# A nanobody against the helices and strand of a NIPSNAP family protein

On this target, a NIPSNAP family protein from Actinomycetes, the nanobody covers a helical surface and a neighbouring strand. The site mixes aromatic and aliphatic side chains with charged groups and exposed backbone. All structures and binding effects described here are computed predictions, not measurements.

Target sequence: MFTVQPGRREEFDRISRESTIPMMRRWGIDVLSYGPALNDEDGYVLLRAFASEEERVSVQERFYASEEWTENYEKPVTELIADYRTAVLPLDAAPRERLSR

Starting nanobody: EVQLVESGGGLVQPGGSLTLSCAASGFNFRLFAMAWYRQAPGKKRELVAGIDHNGDTKYMDSVKGRFTISRDNAKNSVYLQMNSLRAEDTAVYYCATQKRFSPYVEYKESDFGLWGQGTLVTVSS

Predicted starting complex, target first:
């Protein structure tokens, strides 16, 4: 979950839709949902799923260390972020299917 | 410009306490994991403690229960409270910041790209 810099959420959303979400999917990341929070004008959510803890670590390590991310997106994306929090949850099959619809 | 400045080192007796501070500037401090490493003479630099963007902490086994890492994002600062100090804790202590934006950090030395100058802690009678 992100708090985007004030006034910059539309720009963050555009980069997400057009570039970083498609890029994550090309790198094998299962993006279940993403978008602006309805009740917080600066809030933005990214929900990703992985088949195992090992996959979560290895896929994310490859993605965030990639030249595609580090050379093109890391700086412009992180400059738009005011704060973020990460939660990692075990997910059984029933909740996962509901989130991925 | 990006800087990390450590302070708080000094000479202390066994069983004593010190608080180390690290002031960060020139980058979006809140987004990155921070760590304290130490290097004793003739030894390799080793992780002491780390704290990520969520505030989740990690400690090396020999300091667990004695040292506490904390961060103050409003002051762009990270702290190491060191209690029950022992002679084996004598080292130069370095503050370091994660070199890449990632929600996952393993605290390998290679994951850290910006380092302070170090502050000396001497534990001696």
């Amino acid at each position: 979950m992100f708090t985007v810099q004030p006034g910059r959420r539309e720009e963050f959303d555009r980069i997400s839709r057009e570039s970083t979400i498609p890029m994550m999917r090309r790198w094998g990341i299962d993006v279940l949902s993403y978008g602006p929070a309805l009740n917080d004008e600066d809030g933005y959510v990214l929900l990703r799923a992985f088949a195992s803890e090992e996959e979560r670590v290895s896929v994310q390590e490859r993605f965030y260390a990639s030249e595609e991310w580090t050379e093109n997106y890391e700086k412009p994306v992180t400059e738009l972020i005011a704060d973020y929090r990460t939660a990692v949850l075990p997910l059984d099959a029933a909740p996962r299917e509901r989130l991925s619809r | 410009e990006v800087q990390l400045v450590e302070s708080g080192g000094g000479l202390v007796q066994p069983g004593g306490s010190l608080t180390l501070s690290c002031a960060a500037s020139g980058f979006n401090f809140r987004l990155f994991a921070m760590a304290w490493y130490r290097q004793a003479p003739g030894k390799k630099r080793e992780l002491v403690a780390g704290i990520d963007h969520n505030g989740d902490t990690k400690y090396m086994d020999s300091v667990k229960g004695r040292f506490t890492i904390s961060r103050d994002n409003a002051k762009n600062s990270v702290y190491l409270q060191m209690n029950s100090l022992r002679a084996e804790d004598t080292a130069v202590y370095y503050c370091a910041t994660q070199k890449r934006f990632s929600p996952y950090v393993e605290y390998k030395e290679s994951d850290f790209g910006l380092w302070g100058q170090g502050t000396l802690v001497t534990v001696s009678s």

Residues are numbered sequentially along each chain, not by an antibody scheme. Each trial is compared with the parent sequence, the best design so far, and its mutations carry forward only if it scores above that parent.

## CDR3 and CDR1 around the helices

In CDR3 of the binder, S102 rests against the target's Y64. What does S102F do?

The variant scores below the parent sequence. The new ring reaches target Q60 and E61 as well as Y64, so the contacts do not explain the decline. Touching more of the target does not guarantee a better design.

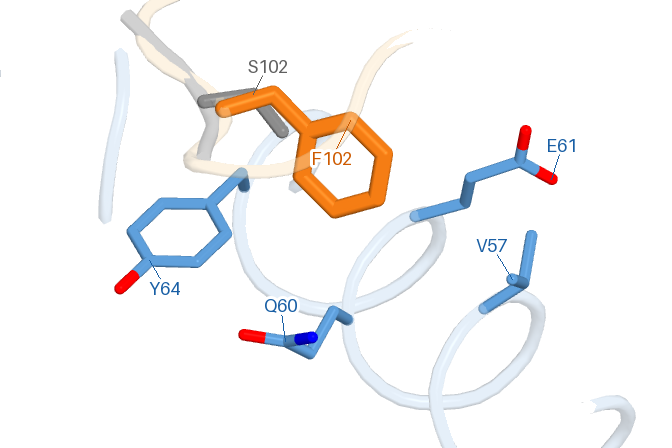
S102F near target V57, Q60, E61 and Y64, with the old side chain gray, the new one orange and target residues blue. Dashes in these pictures mark polar contacts in a single prediction; a bond that most other predictions lack is treated as absent in the text.

Binder R100 lies against target A65 and T70. F101 sits among target Y64, W69, E74, T78 and Y84, its backbone hydrogen-bonded to E74. S102 and P103 both touch target Y64, and P103 also meets T86. How does the loop fare with R100L, F101V, S102V and P103N?

This set is predicted to be very harmful, and the nanobody cannot be placed reliably. Losing an aromatic ring and a loop-stiffening proline together may disrupt both packing and shape.

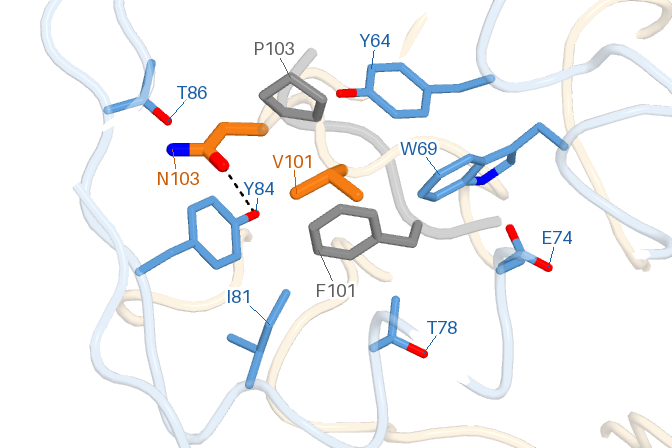
F101V and P103N with target Y64, W69, Y84 and T86.

F32 in CDR1 has no steady partner, while R100 touches target A65 and T70. What follows from F32W with R100Y?

The pair scores about level with the parent. W32 reaches target E74 and T78, and Y100 meets Y64 and A65. Hydrogen bonds from CDR2 to target T86 disappear, however, perhaps cancelling the added packing.

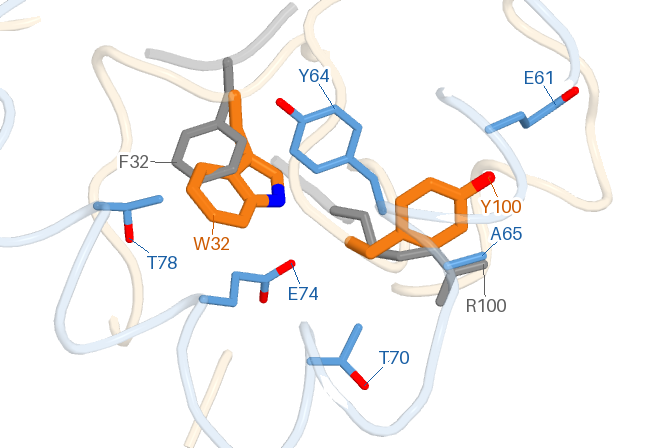
R100Y and F32W with target Y64, A65, E74 and T78.

F29 in CDR1 also lacks a steady target contact, and S102 still touches only Y64. What happens when F29A accompanies S102F?

This variant is expected to be a stronger binder and becomes the parent sequence. F102 covers target V57, Q60, E61 and Y64, and binder N28 gains a hydrogen bond to the backbone of target A82. Since S102F alone scores below the start, F29A appears to make the difference. A29 has no steady contact either, so it may act by letting the loops settle differently.

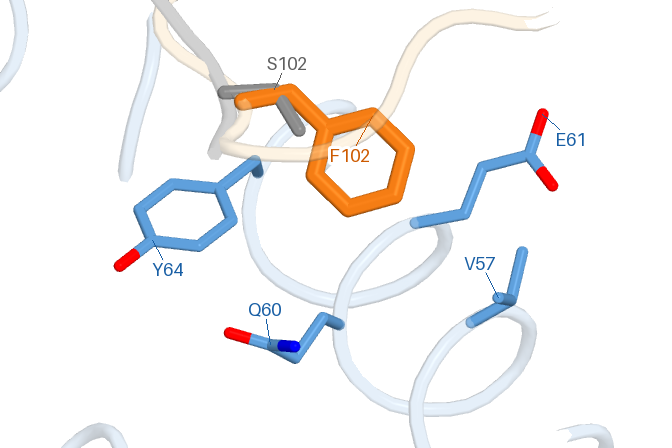
S102F with target V57, Q60, E61 and Y64.

In this parent, binder R100 touches target T70 and forms a salt bridge with E74. G55 in CDR2 and E106 and K108 in CDR3 have no steady partners. How do G55D, R100Y, E106R and K108E perform together?

They are predicted to be helpful, and all are kept. D55 pairs with target R85, R106 pairs with E61, and Y100 lies across Y64, A65 and T70, while E108 stays unengaged. Complementary charges and aromatic packing are both plausible causes, which this trial cannot separate.

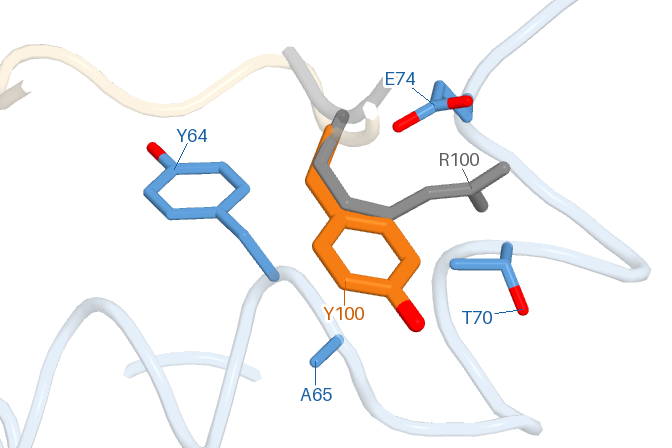
R100Y with target Y64, A65, T70 and E74.

Binder Y100 now covers target Y64, A65 and T70, and Y104 leans on V57. What is the effect of Y100G with Y104V?

A weaker binder is expected. V104 still reaches target V57, but G100 only grazes E74. Lost packing at position 100 is a likely contributor, and glycine may also loosen the loop.

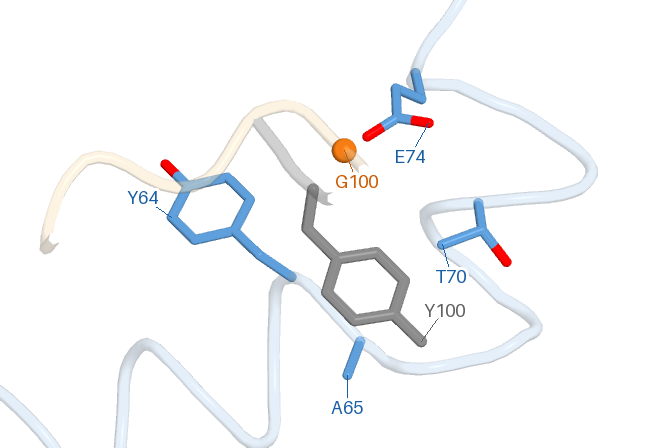
Y100G with target Y64, A65, T70 and E74.

## Where the helices meet the strand

L31 in CDR1 nestles against target T78, I81, D83 and Y84, beside F101 in the pocket lined by Y64, W69 and Y84. How does the interface respond to L31W with F101V?

The variant scores far below the parent, with no dependable binding geometry. Tryptophan may crowd its site while valine underfills the pocket; bulk added at one position need not replace bulk lost at another.

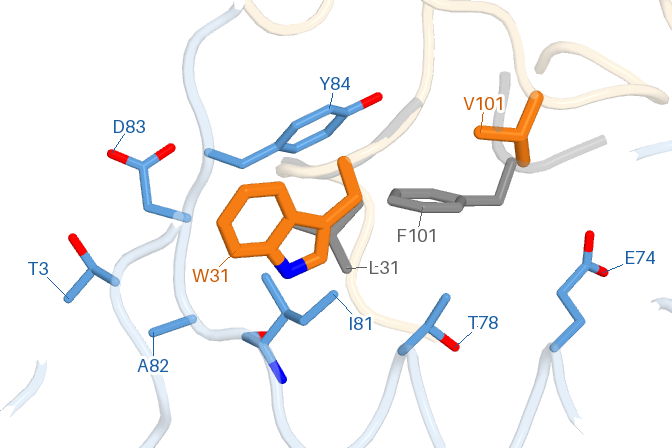
F101V and L31W, laid onto the earlier pose, with target T78, I81, D83 and Y84.

Binder D55 forms a salt bridge with target R85. What does the similarly sized but uncharged D55N do?

It is predicted to be harmless, though no improvement, so D55 stays. The salt bridge vanishes, as does a backbone hydrogen bond from binder N54 to R85. This suggests that the charge at position 55 contributes little.

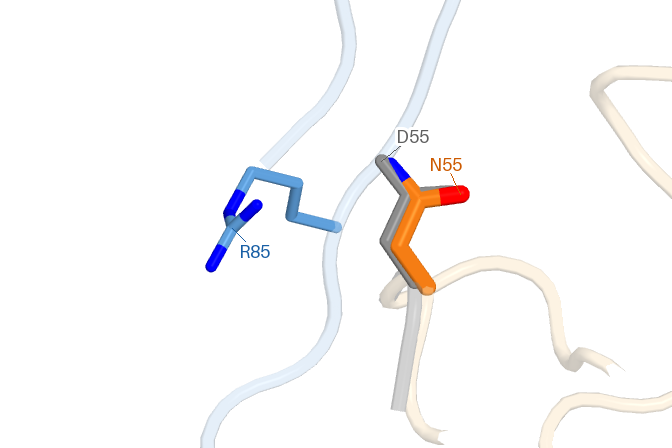
D55N beside target R85.

N54 in CDR2 hydrogen-bonds to the target strand at R85 and T86, while F101 occupies the aromatic pocket. What comes of N54R with F101S?

A much weaker binder is expected. S101 makes no steady contact, the nanobody shifts, and binder N28 loses its bonds to the target backbone. R54 pairs with target D83 but also approaches the positive R85. That new pairing probably cannot repay the lost ring and hydrogen bonds.

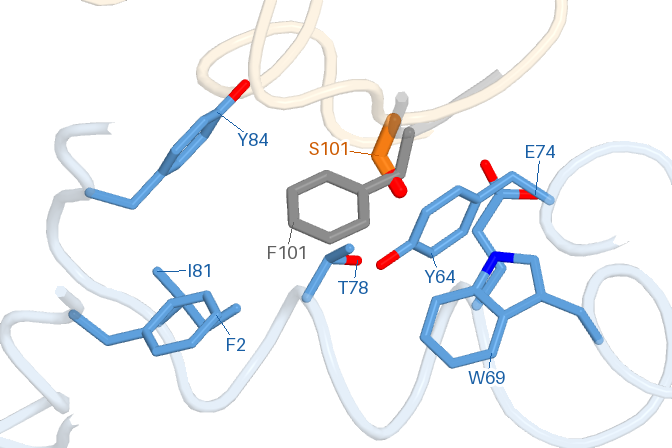
F101S with target F2, Y64, W69 and Y84.

R30 in CDR1 forms a salt bridge with target D83, close to the like-charged R85. D111 in CDR3 sits near another like charge, target E61. How do R30Y and D111Y fare?

Together they score below the parent sequence. Y30 contacts target A82 and bonds to its backbone, and Y111 hydrogen-bonds to E61. The D83 salt bridge and the contact between binder F102 and target Q60 are lost, but these mixed changes offer no clear explanation.

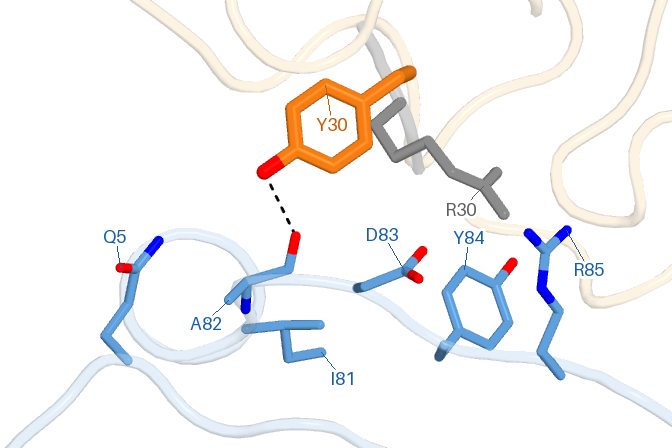
R30Y with target A82, D83 and R85.

H53 in CDR2 lies along target Y84, R85 and T86, hydrogen-bonding to T86. Binder Y100, F101 and F102 surround target Y64. What happens with H53L, Y100M, F101L and F102L?

The combination is predicted to be very harmful, and no trustworthy complex emerges. All the replacements are hydrophobic, so greasiness alone seems insufficient. Flat rings or the histidine's hydrogen bond may be needed.

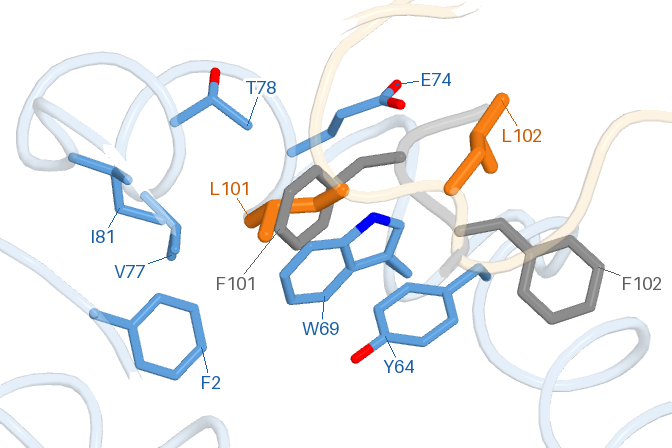
F101L and F102L with target Y64, W69, E74 and T78.

Binder R30 still pairs with target D83, near R85. What does R30L do on its own?

It scores about the same as the parent, which keeps R30. Leucine only brushes target A82 and D83. The salt bridge seems dispensable, perhaps because removing arginine also relieves repulsion from R85. Its loss is therefore unlikely to explain the R30Y and D111Y result by itself.

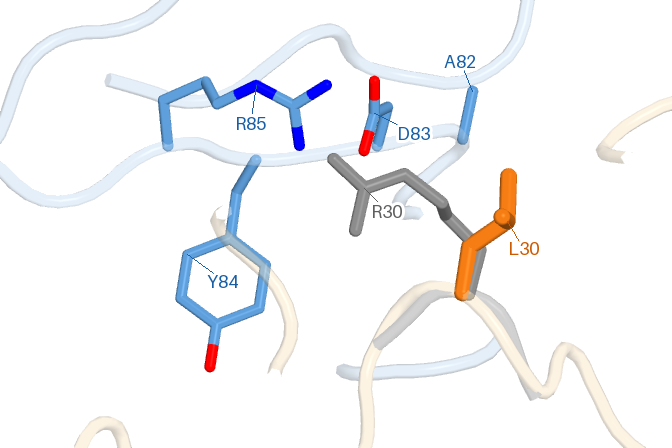
R30L with target A82, D83, Y84 and R85.

P103 in CDR3 touches target Y64 and T86. What is the effect of P103D?

The mutation is predicted to be helpful and joins the parent sequence. D103 forms a salt bridge with target R56, hydrogen-bonds to T86 and rests against Y84 and T86, while binder F101 now reaches I81. The carboxylate probably satisfies polar partners that proline cannot.

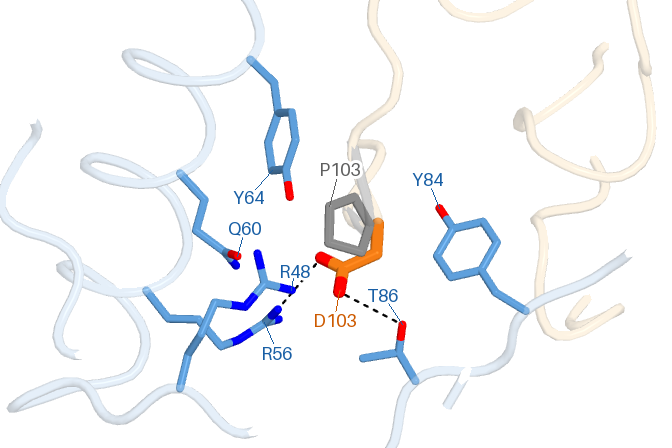
P103D with target R48, R56, Y64, Y84 and T86.

N28 in CDR1 hydrogen-bonds to the backbone of target I81 and A82. How does N28I compare?

It is expected to be a weaker binder. Isoleucine merely skims target Q5, T78, E79 and I81, and its side chain cannot form hydrogen bonds. That loss apparently outweighs a new salt bridge between binder D103 and target R48.

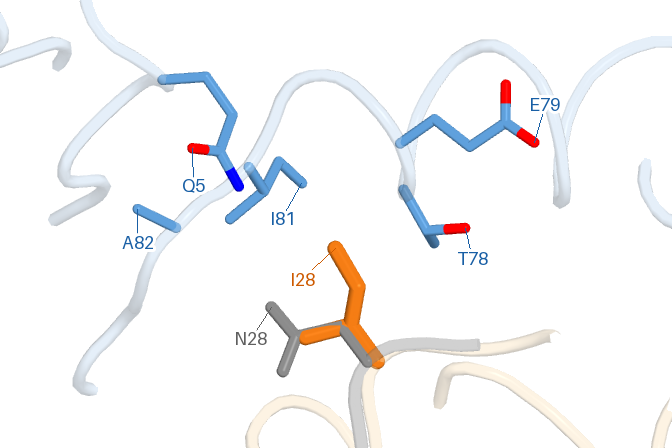
N28I with target Q5, T78, E79, I81 and A82.

## The middle of CDR3

Binder F101 contacts target Y64, W69, E74, T78, I81 and Y84, and Y104 touches V57. What results from F101H with Y104G?

The variant scores far below the parent. H101 lies against target E61 instead, and G104 scarcely reaches R56. Binder F102 moves over to target W69, T78 and Y84, and D103 loses its bond to T86. The rearrangement suggests that the pocket prefers phenylalanine to the more polar histidine, although the glycine may also unsettle the loop.

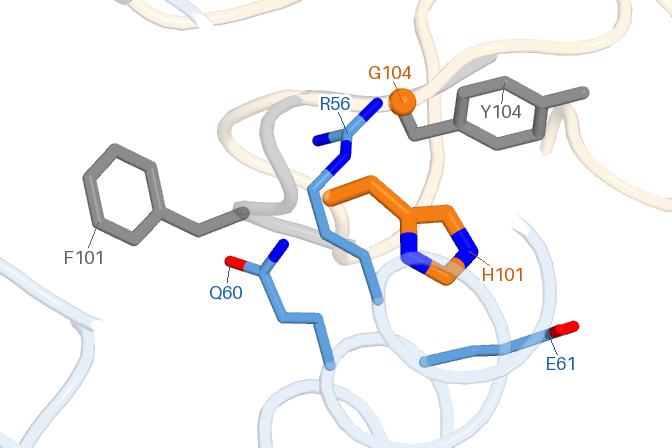
F101H and Y104G, with the old binder laid onto the new pose, near target R56, Q60 and E61.

Binder K99 grazes target E74, F101 fills the pocket, D103 bonds to R56 and T86, and Y104 meets V57. What do K99N, F101Q, D103N and Y104L do?

They are predicted to be very harmful, leaving the nanobody's placement uncertain. A polar amide probably suits the pocket poorly, and N103 cannot form a salt bridge, but neither effect is isolated here.

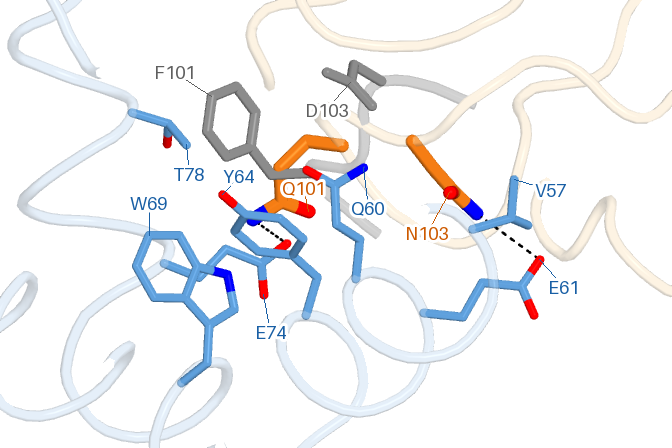
F101Q and D103N with target Y64, W69, E74 and T78.

## CDR2 and CDR3 across the strand and helices

Binder N54 bonds to the backbone of target T86. Y100 and F102 cover the helical surface around Y64, and D103 engages R56, Y84 and T86. How do N54D, Y100H, F102S and D103P fare?

The result is expected to be a much weaker binder. D54 retains the backbone bond and H100 still touches target A65 and T70, but S102 and P103 contact only Y64. Reduced helix packing and the missing R56 salt bridge are likely costs.

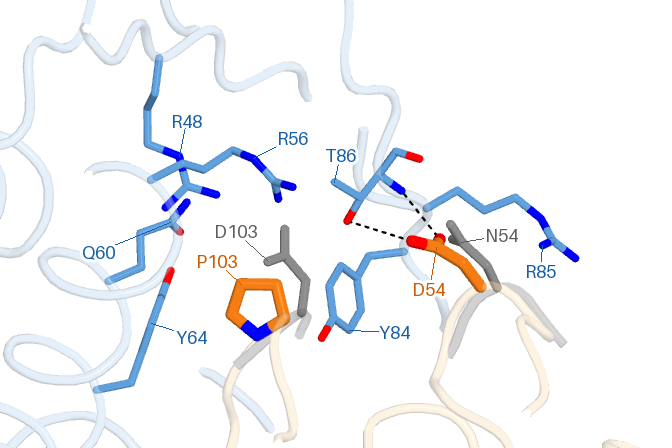
D103P and N54D with target R56, Y64, R85 and T86.

Binder H53 rests on target Y84 and R85 and hydrogen-bonds to T86. What does H53V do?

It scores below the parent sequence. Valine touches only target Y84, although binder N54 gains a bond to T86. Histidine's reach and polar ring probably fit this strand better than a short, branched side chain.

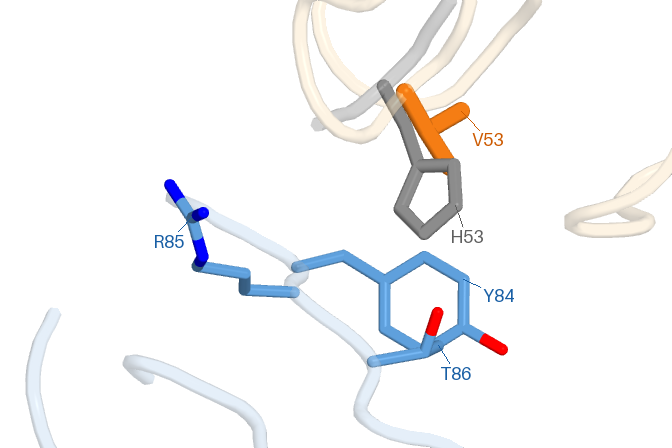
H53V with target Y84, R85 and T86.

Again binder N54 holds the backbone of target T86, Y100 and F102 flank Y64, and D103 pairs with R56. What if N54D, F102S and D103P come with Y100R?

This set also scores far below the parent. D54 keeps its hold on the strand, R100 only brushes target Y64 and E74, and S102 and P103 contact just Y64. The similar result with histidine or arginine at position 100 points toward the shared mutations, the loss of tyrosine, or both.

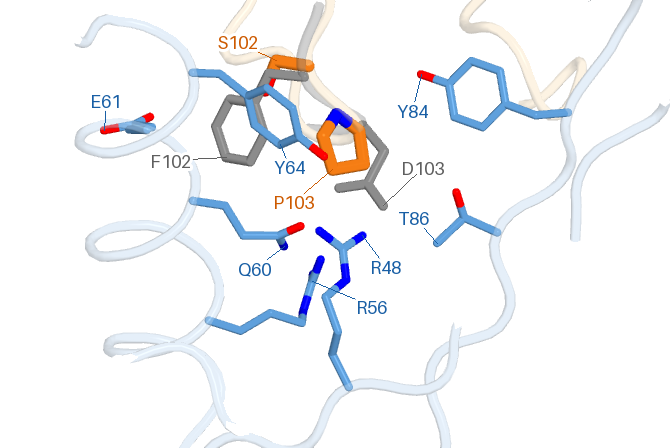
D103P and F102S with target R56, Q60, E61, Y64 and T86.

## The whole interface

The best design carries F29A, G55D, R100Y, S102F, P103D, E106R and K108E. It scores far above the starting nanobody, and its interface is predicted with confidence.

Final sequence: EVQLVESGGGLVQPGGSLTLSCAASGFNARLFAMAWYRQAPGKKRELVAGIDHNDDTKYMDSVKGRFTISRDNAKNSVYLQMNSLRAEDTAVYYCATQKYFFDYVRYEESDFGLWGQGTLVTVSS

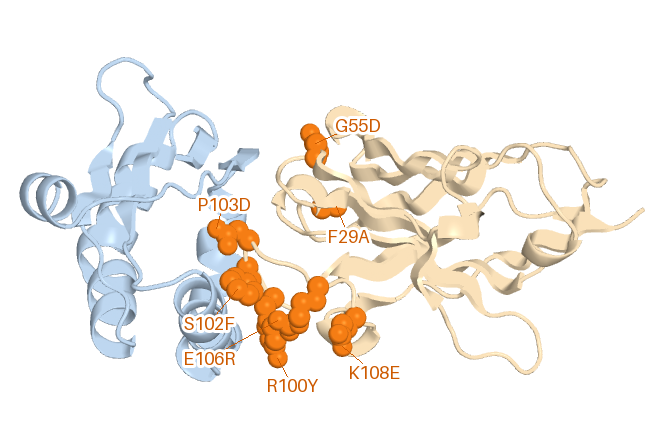
The final complex, with the target pale blue, the binder pale orange and side chains that differ from the start as orange spheres.

The predictions favor an aromatic CDR3 around target Y64. Binder F101 fills the pocket between the helices and strand, flanked by Y100 and F102, the latter helpful in company with A29. At position 103 they favor aspartate, facing target R56 and T86. Along the strand, they prefer hydrogen-bonding side chains, N28 and H53, to the aliphatic replacements tried.

Binder L31 supplies hydrophobic packing, N54 bonds to the target backbone and R106 complements target E61, though none is tested alone. The charges at binder positions 30 and 55 each appear optional.

The changes to avoid are those that strip rings from CDR3 or remove polar partners from the strand. Above all, the predictions favor keeping F101: every variant that replaces it, always alongside other mutations, is expected to be a much weaker binder.